# A nanobody against ribosomal protein bS20, swap by swap

The surface this nanobody covered on its target, small ribosomal subunit protein bS20 from an Acidimicrobiia bacterium, was almost entirely helical. Arginine, lysine and glutamate side chains lay among small nonpolar patches of alanine and isoleucine. All structures and binding effects described here were computed, not measured.

Target sequence: MPHTKSQEKRDRQAIANRGRNRAIRSELKTRTRHVEEAAASGDREAAEQALRIAQKRTDQAVAKGVLKKNTANRRKAKLERLVSSL

Starting nanobody: EVQLVESGGGLVQPGGSLRLSCAASGFTLSSYIVAWFRQAPGKEREFVAESLNGRVLFYGASVVGRFTMSRDDSKNTVYLQMNSLRAEDTAVYYCAAHDLEDLPFFDSYWGQGTLVTVSS

Predicted structure:
Amino acid sequence: MPHTKSQEKRDRQAIANRGRNRAIRSELKTRTRHVEEAAASGDREAAEQALRIAQKRTDQAVAKGVLKKNTANRRKAKLERLVSSL
Amino acid sequence: EVQLVESGGGLVQPGGSLRLSCAASGFTLSSYIVAWFRQAPGKEREFVAESLNGRVLFYGASVVGRFTMSRDDSKNTVYLQMNSLRAEDTAVYYCAAHDLEDLPFFDSYWGQGTLVTVSS
Repeated sequence: MPHTKSQEKRDRQAIANRGRNRAIRSELKTRTRHVEEAAASGDREAAEQALRIAQKRTDQAVAKGVLKKNTANRRKAKLERLVSSL
Repeated sequence: EVQLVESGGGLVQPGGSLRLSCAASGFTLSSYIVAWFRQAPGKEREFVAESLNGRVLFYGASVVGRFTMSRDDSKNTVYLQMNSLRAEDTAVYYCAAHDLEDLPFFDSYWGQGTLVTVSS
């Protein structure tokens, strides 16, 4: 019976990609929450540090194809406004 | 060569406390973002705590107010003090370190984990 090695490789890659993309999305949620929490506490230094990390990870998610650029830009702008109001 | 090693896990009764340690070798933790994660059987890995620079600390909603993270840079070690432990805190606890500027998104250093079991 023929054995399809290409199909097995694609299956393994698909499983790994879903896990990677889920981890990326989960980290983006965490980074957003950290900015919001630091801003709510009034700690400008913490909010600015959290914002820089959130911006960097959001850009990395766009580069990896997990997040669309327009969505990323909207999310970054929201967080930037939140931190600038401190 | 490069390692993160967690320790301090064990069996504890509900309401009890444990202190986990994460010691680094082969690199200096003070320049890294260090985080704790946990994974219970059959569940996805959950964020627990993170230290950005030793002063800026974040906690997961399920543990805020009960867990405290700290760093001792002279020992190249971070700690997780876990108080008021509950059965749902049972998990393997992992520490991870990553440098936002130098490492790709998924290329954090990870420890092997330490098991915490909260049971009467």

Numbering runs sequentially along each chain and follows no antibody scheme. At the start, the binder's CDR2 loop lay around target Ala46 to Ile53, while its CDR3 loop reached from target Arg20 across to Arg57. Each round was built on, and compared with, the best design so far, called the reference.

1. Leu100Val/Pro104Trp, in CDR3, was predicted to enhance affinity. Pro104 had made no lasting contact, whereas Trp104 lay against target Ile24, Glu27, Arg57, Gln60, Ala61 and Lys64. Val100 gave up most of leucine's packing, and the backbone of binder Leu103 gained a hydrogen bond to target Arg57. The broad indole ring plausibly drove the gain, though neither swap was tested alone. Both entered the reference.

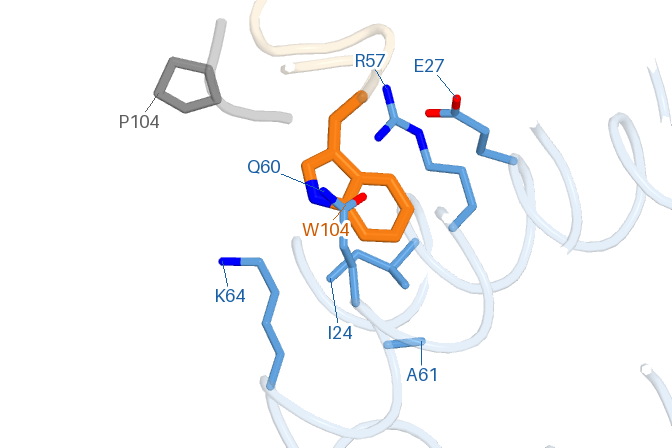
Pro104Trp beside target Ile24, Glu27, Arg57 and Lys64, with the old side chain gray, the new one orange and target residues blue. The close-ups each come from a single predicted structure, whose polar contacts are dashed; the text counts only contacts that most of the models share.

2. In simulations, the CDR2 variant Glu50Gln/Arg55Gly was predicted to bind far less favorably than the reference. Binder Glu50 had formed a salt bridge with target Arg31, and binder Arg55 another with target Glu45. With both charges removed, the nanobody could not be placed reliably. Charge pairing probably helped locate it, but the two losses could not be separated.

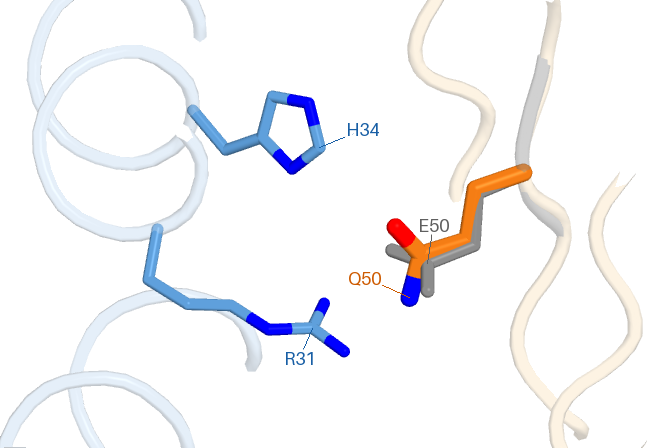
Glu50Gln with target Arg31 and His34.

3. The predicted binding outcome for Phe105Val, in CDR3, was a loss. In the reference, Phe105 rested on target Glu27, Thr30 and Arg31, with a backbone hydrogen bond to that glutamate. Valine only grazed target Glu27, suggesting that it was too short to cover the same stretch of helix. Phenylalanine stayed.

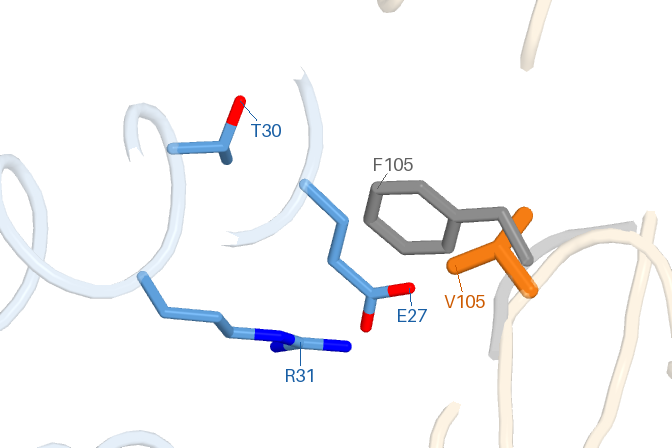
Phe105Val with target Glu27, Thr30 and Arg31.

4. Glu101Gln, in CDR3, was modelled as affinity-reducing. The salt bridge to target Lys56 gave way to side-chain and backbone hydrogen bonds. Farther off, binder Leu52 lost contact with target Gln49, and binder Phe58 with target Ala50. Because glutamine is close to glutamate in shape, the missing negative charge was the likely cause.

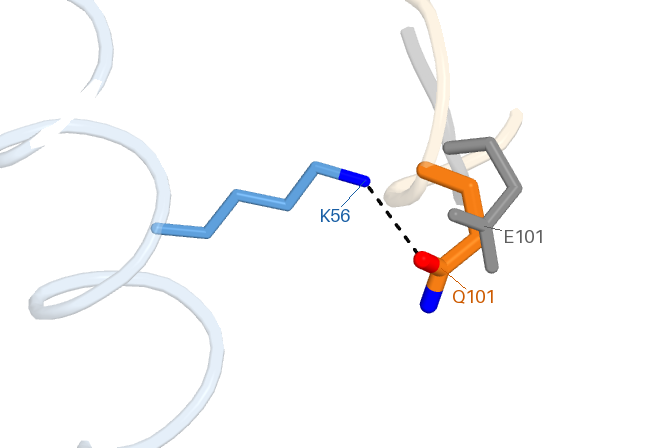
Glu101Gln with target Lys56.

5. The Phe105Pro variant bound less favorably than the reference in the computed complex. Proline still touched target Glu27 but lost the backbone hydrogen bond and the packing on target Thr30 and Arg31. Binder Phe47, Val56 and Phe58 also shed contacts, although binder Arg55 gained a salt bridge to target Asp43. Proline restricts the backbone and lacks an amide hydrogen, so it may have shifted how the binder sat.

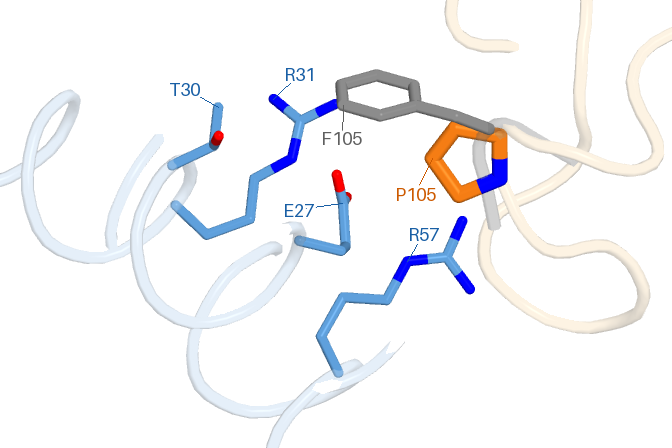
Phe105Pro with target Glu27, Thr30, Arg31 and Arg57.

6. For Leu52Phe/Leu103Phe, the computed result was a large loss in binding. Leu52, in CDR2, had nestled against target Gln49 and Ile53, while Leu103, in CDR3, had bonded to target Arg57 through its backbone. No dependable binding geometry emerged, so the contacts could not show whether one added ring or both caused the trouble. The pair was dropped.

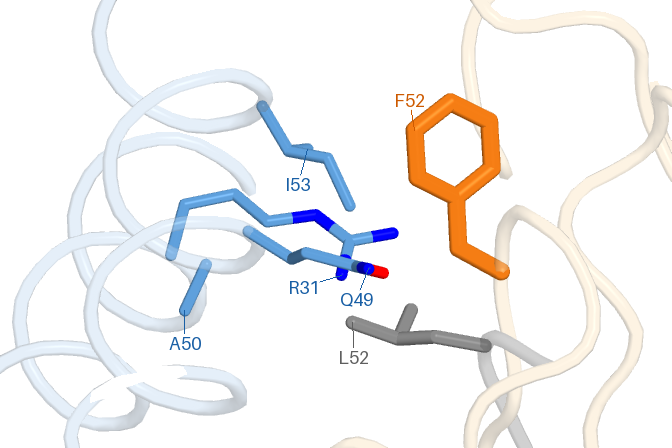
Leu52Phe with target Arg31, Gln49, Ala50 and Ile53.

7. His98Gly/Phe105Val, in CDR3, was predicted to reduce affinity. Glycine removed the hydrogen bond from His98 to target Arg31. Val105 kept the backbone bond to target Glu27 but none of the ring's packing. New hydrogen bonds, from binder Glu50 to target His34 and from the binder Asp99 backbone to target Arg57, apparently did not compensate. Since Phe105Val had already lost on its own, the cost of removing histidine remained uncertain.

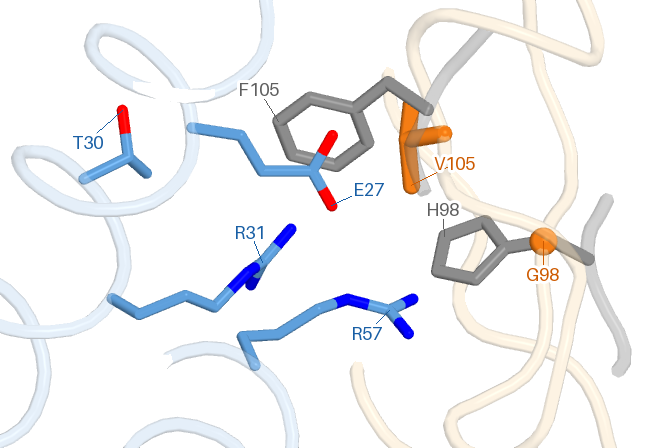
His98Gly/Phe105Val with target Glu27, Thr30, Arg31 and Arg57.

8. The CDR3 variant Asp102Gly/Leu103Phe was predicted to bind more favorably than the reference. Asp102 had lacked a steady partner, and Gly102 now supplied the backbone bond to target Arg57 previously made by Leu103. Phe103 covered target Ile24, Glu27, Arg57, Gln60 and Lys64, much of the patch that binder Trp104 had occupied. The tryptophan left target Ile24 and Arg57, gaining contact with target Thr30 and a backbone bond to target Glu27, while binder His98 lost its bond to target Arg31. Glycine's flexibility may have let the loop seat both rings. The two swaps were carried forward together.

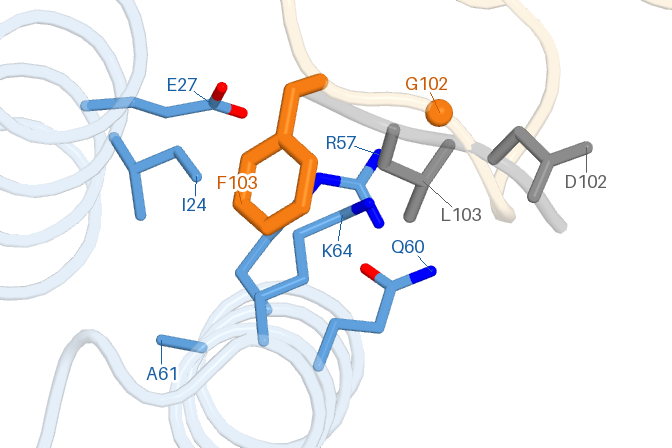
Asp102Gly/Leu103Phe with target Ile24, Glu27, Arg57, Gln60 and Lys64.

9. The modelled binding outcome for Val56Ile, in CDR2, was a gain. Isoleucine touched the same target residues as valine, Glu45, Ala46 and Gln49, and its extra carbon perhaps filled that space more snugly. Elsewhere, binder His98 recovered its hydrogen bond to target Arg31, and binder Phe106 settled against target Ala23. Ile56 joined the reference.

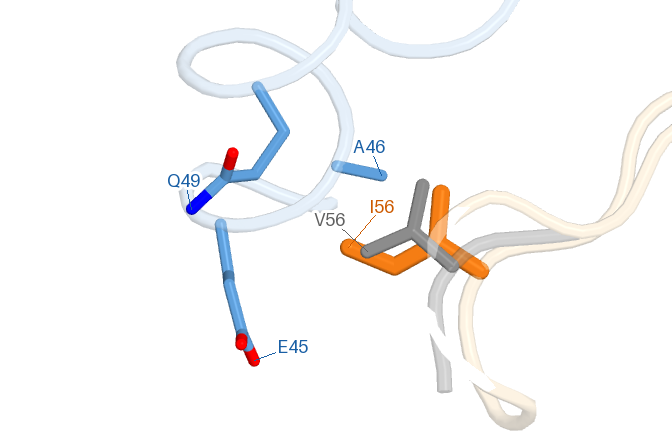
Val56Ile with target Glu45, Ala46 and Gln49.

10. Leu52Phe, now alone, was computed to be affinity-reducing. Phenylalanine met target Gln49 and Ile53 just as leucine had, and binder Phe103 even added contact with target Glu27, so the contacts did not explain the loss. A flat, rigid ring may have fitted this spot less well than leucine's smaller branched chain.

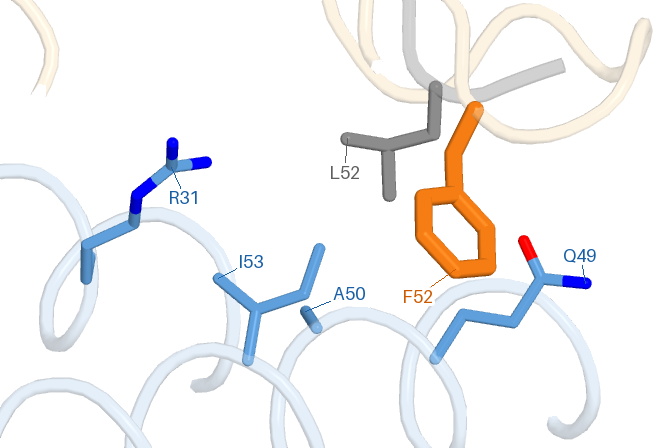
Leu52Phe beside target Gln49, Ala50, Ile53 and Arg31.

11. The Tyr59Ala/Glu101Leu variant was predicted to bind far less favorably than the reference. Tyr59, in CDR2, had made a backbone hydrogen bond to target Arg33. Glu101 had lain along target Lys56, paired with its charge and bonded through the backbone to target Gln60. The variant yielded no trustworthy complex. Losing that charge pair fitted round 4, but removing the tyrosine ring could also have contributed.

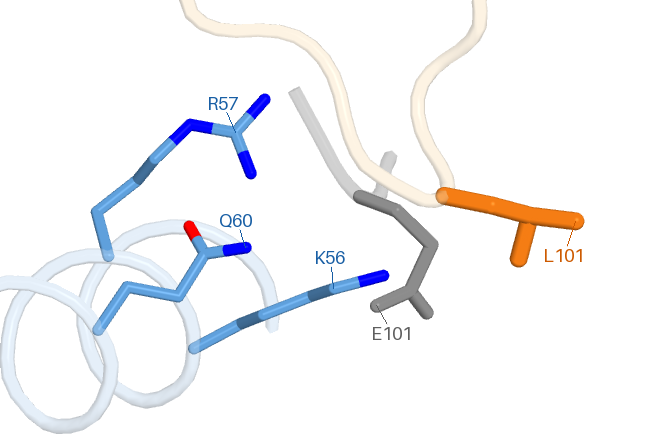
Glu101Leu with target Lys56, Arg57 and Gln60.

12. For Leu57Ile/Phe105Val, predicted binding was a wash, and the reference stood. Binder position 57, in CDR2, made no persistent contact with either side chain. Phe105 by now touched only target Ala23, which valine also reached. The contrast with round 3 probably reflected the rearranged loop, in which binder Trp104 had taken over the surface around target Thr30.

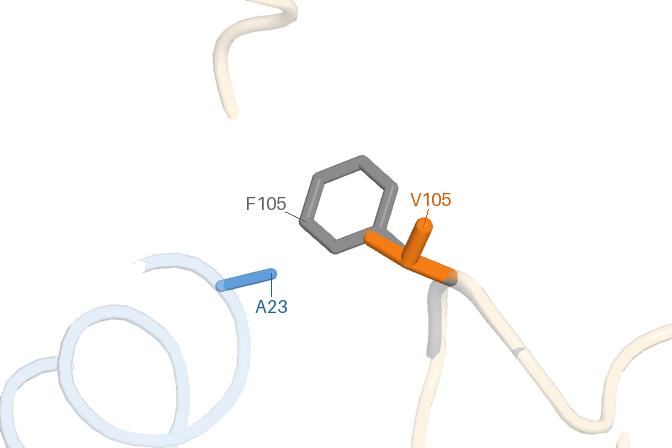
Phe105Val with target Ala23.

13. Asn53Ser/Glu101Asp was modelled as affinity-neutral and was not kept. In CDR2, Asn53 had only brushed target Glu45, whereas serine hydrogen-bonded to target Gln49. The shorter Asp101 lost packing on target Lys56 but preserved the salt bridge, along with the backbone bond to target Gln60. Together with round 4, this suggested that charge mattered more than length at binder position 101.

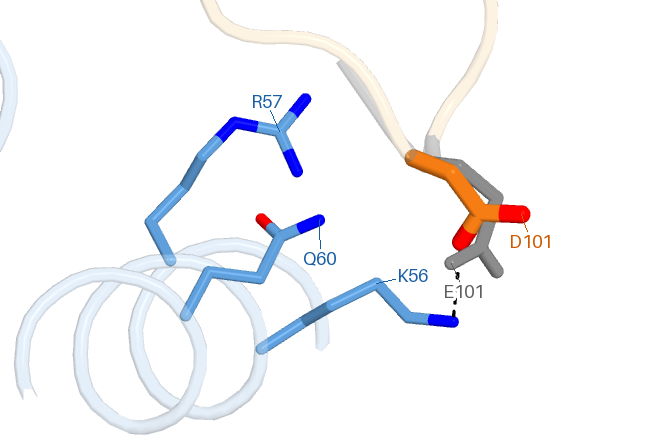
Glu101Asp with target Lys56, Arg57 and Gln60.

14. In simulations, the Glu50Ile variant was computed to bind far less favorably than the reference. Isoleucine could not replace the salt bridge to target Arg31, and no convincing arrangement of the complex was found. This single swap isolated binder position 50 and, in line with round 2, suggested that the target arginine needed an acidic partner there.

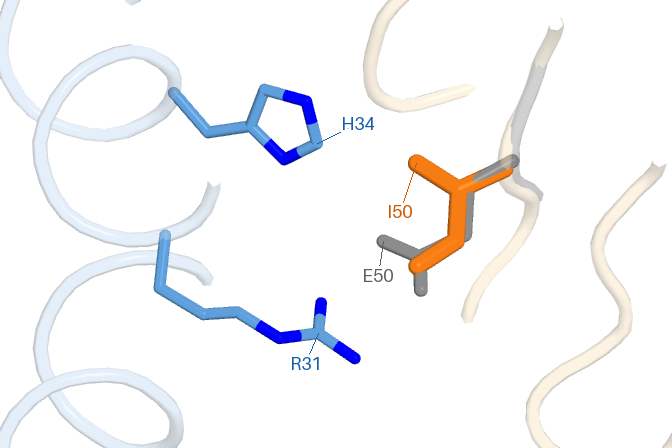
Glu50Ile with target Arg31 and His34.

15. The computed binding outcome for Asn53Ser alone was a wash. A glancing contact with target Glu45 became an equally faint one with target Gln49, without the hydrogen bond seen in round 13. This position seemed peripheral and tolerant of either small polar residue. Asparagine remained.

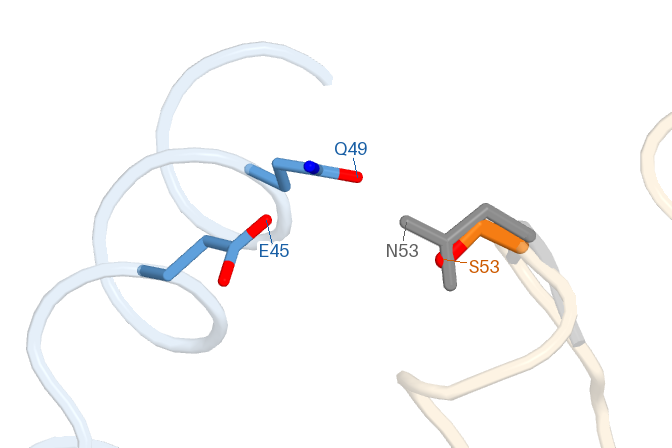
Asn53Ser with target Glu45 and Gln49.

16. Leu52Tyr/Phe105Val was predicted to reduce affinity sharply. Tyr52 still lay against target Gln49 and Ile53, and Val105 against target Ala23, so the contacts offered no explanation. Valine had been tolerated in round 12 and a ring at binder position 52 disfavored in round 10. That made tyrosine the likelier cause, although it was never tested alone.

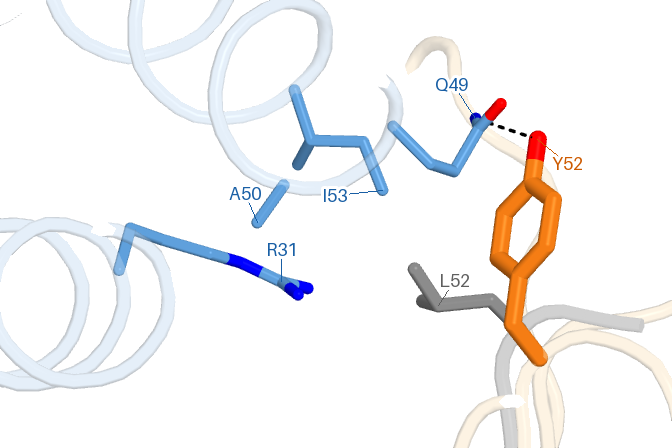
Leu52Tyr with target Arg31, Gln49, Ala50 and Ile53.

The best design overall was the reference set in round 9, carrying Val56Ile/Leu100Val/Asp102Gly/Leu103Phe/Pro104Trp. It was predicted to bind far better than the starting nanobody, with moderate confidence in the modelled interface.

Final nanobody: EVQLVESGGGLVQPGGSLRLSCAASGFTLSSYIVAWFRQAPGKEREFVAESLNGRILFYGASVVGRFTMSRDDSKNTVYLQMNSLRAEDTAVYYCAAHDVEGFWFFDSYWGQGTLVTVSS

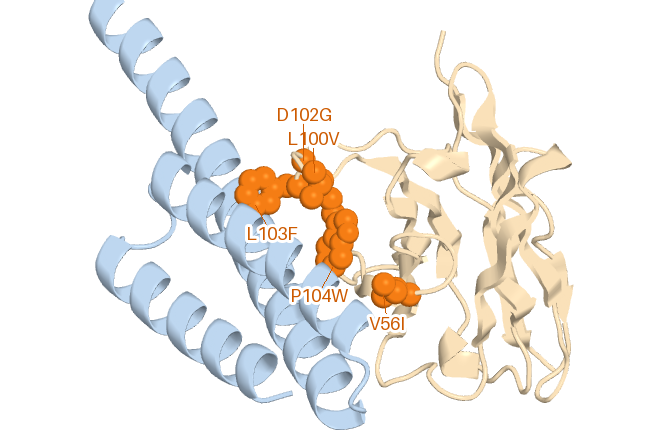
The final complex, with the target pale blue, the binder pale orange and the side chains changed from the start as orange spheres.

Against this target, the predictions favored matched charges alongside broad nonpolar packing. The clearest charge preferences were glutamate at binder position 50, facing target Arg31, and either acidic residue at binder position 101, facing target Lys56. Further salt bridges, whose worth was never isolated, joined binder Glu44 to target Arg22 and binder Arg55 to target Asp43 and Glu45.

In CDR3, the favored arrangement was glycine at 102 followed by large aromatics at 103 and 104. Phe103 covered the patch around target Ile24 and Arg57, and Trp104 covered target Glu27, Thr30 and Arg31. Long charged side chains have hydrocarbon stems, which may explain why rings suited so polar a surface. Binder His98 and the loop backbone added hydrogen bonds to target Arg57. In CDR2, the predictions favored branched aliphatics, leucine at 52 and isoleucine at 56, while the untested binder Phe47 and Phe58 covered target His34.

The changes to avoid, on this computed evidence, were removing the charge at binder positions 50 or 101, placing an aromatic ring at 52, and shrinking 105 while its ring still covered target Thr30 and Arg31. Conservative swaps at binder positions 53 and 57 appeared to matter little.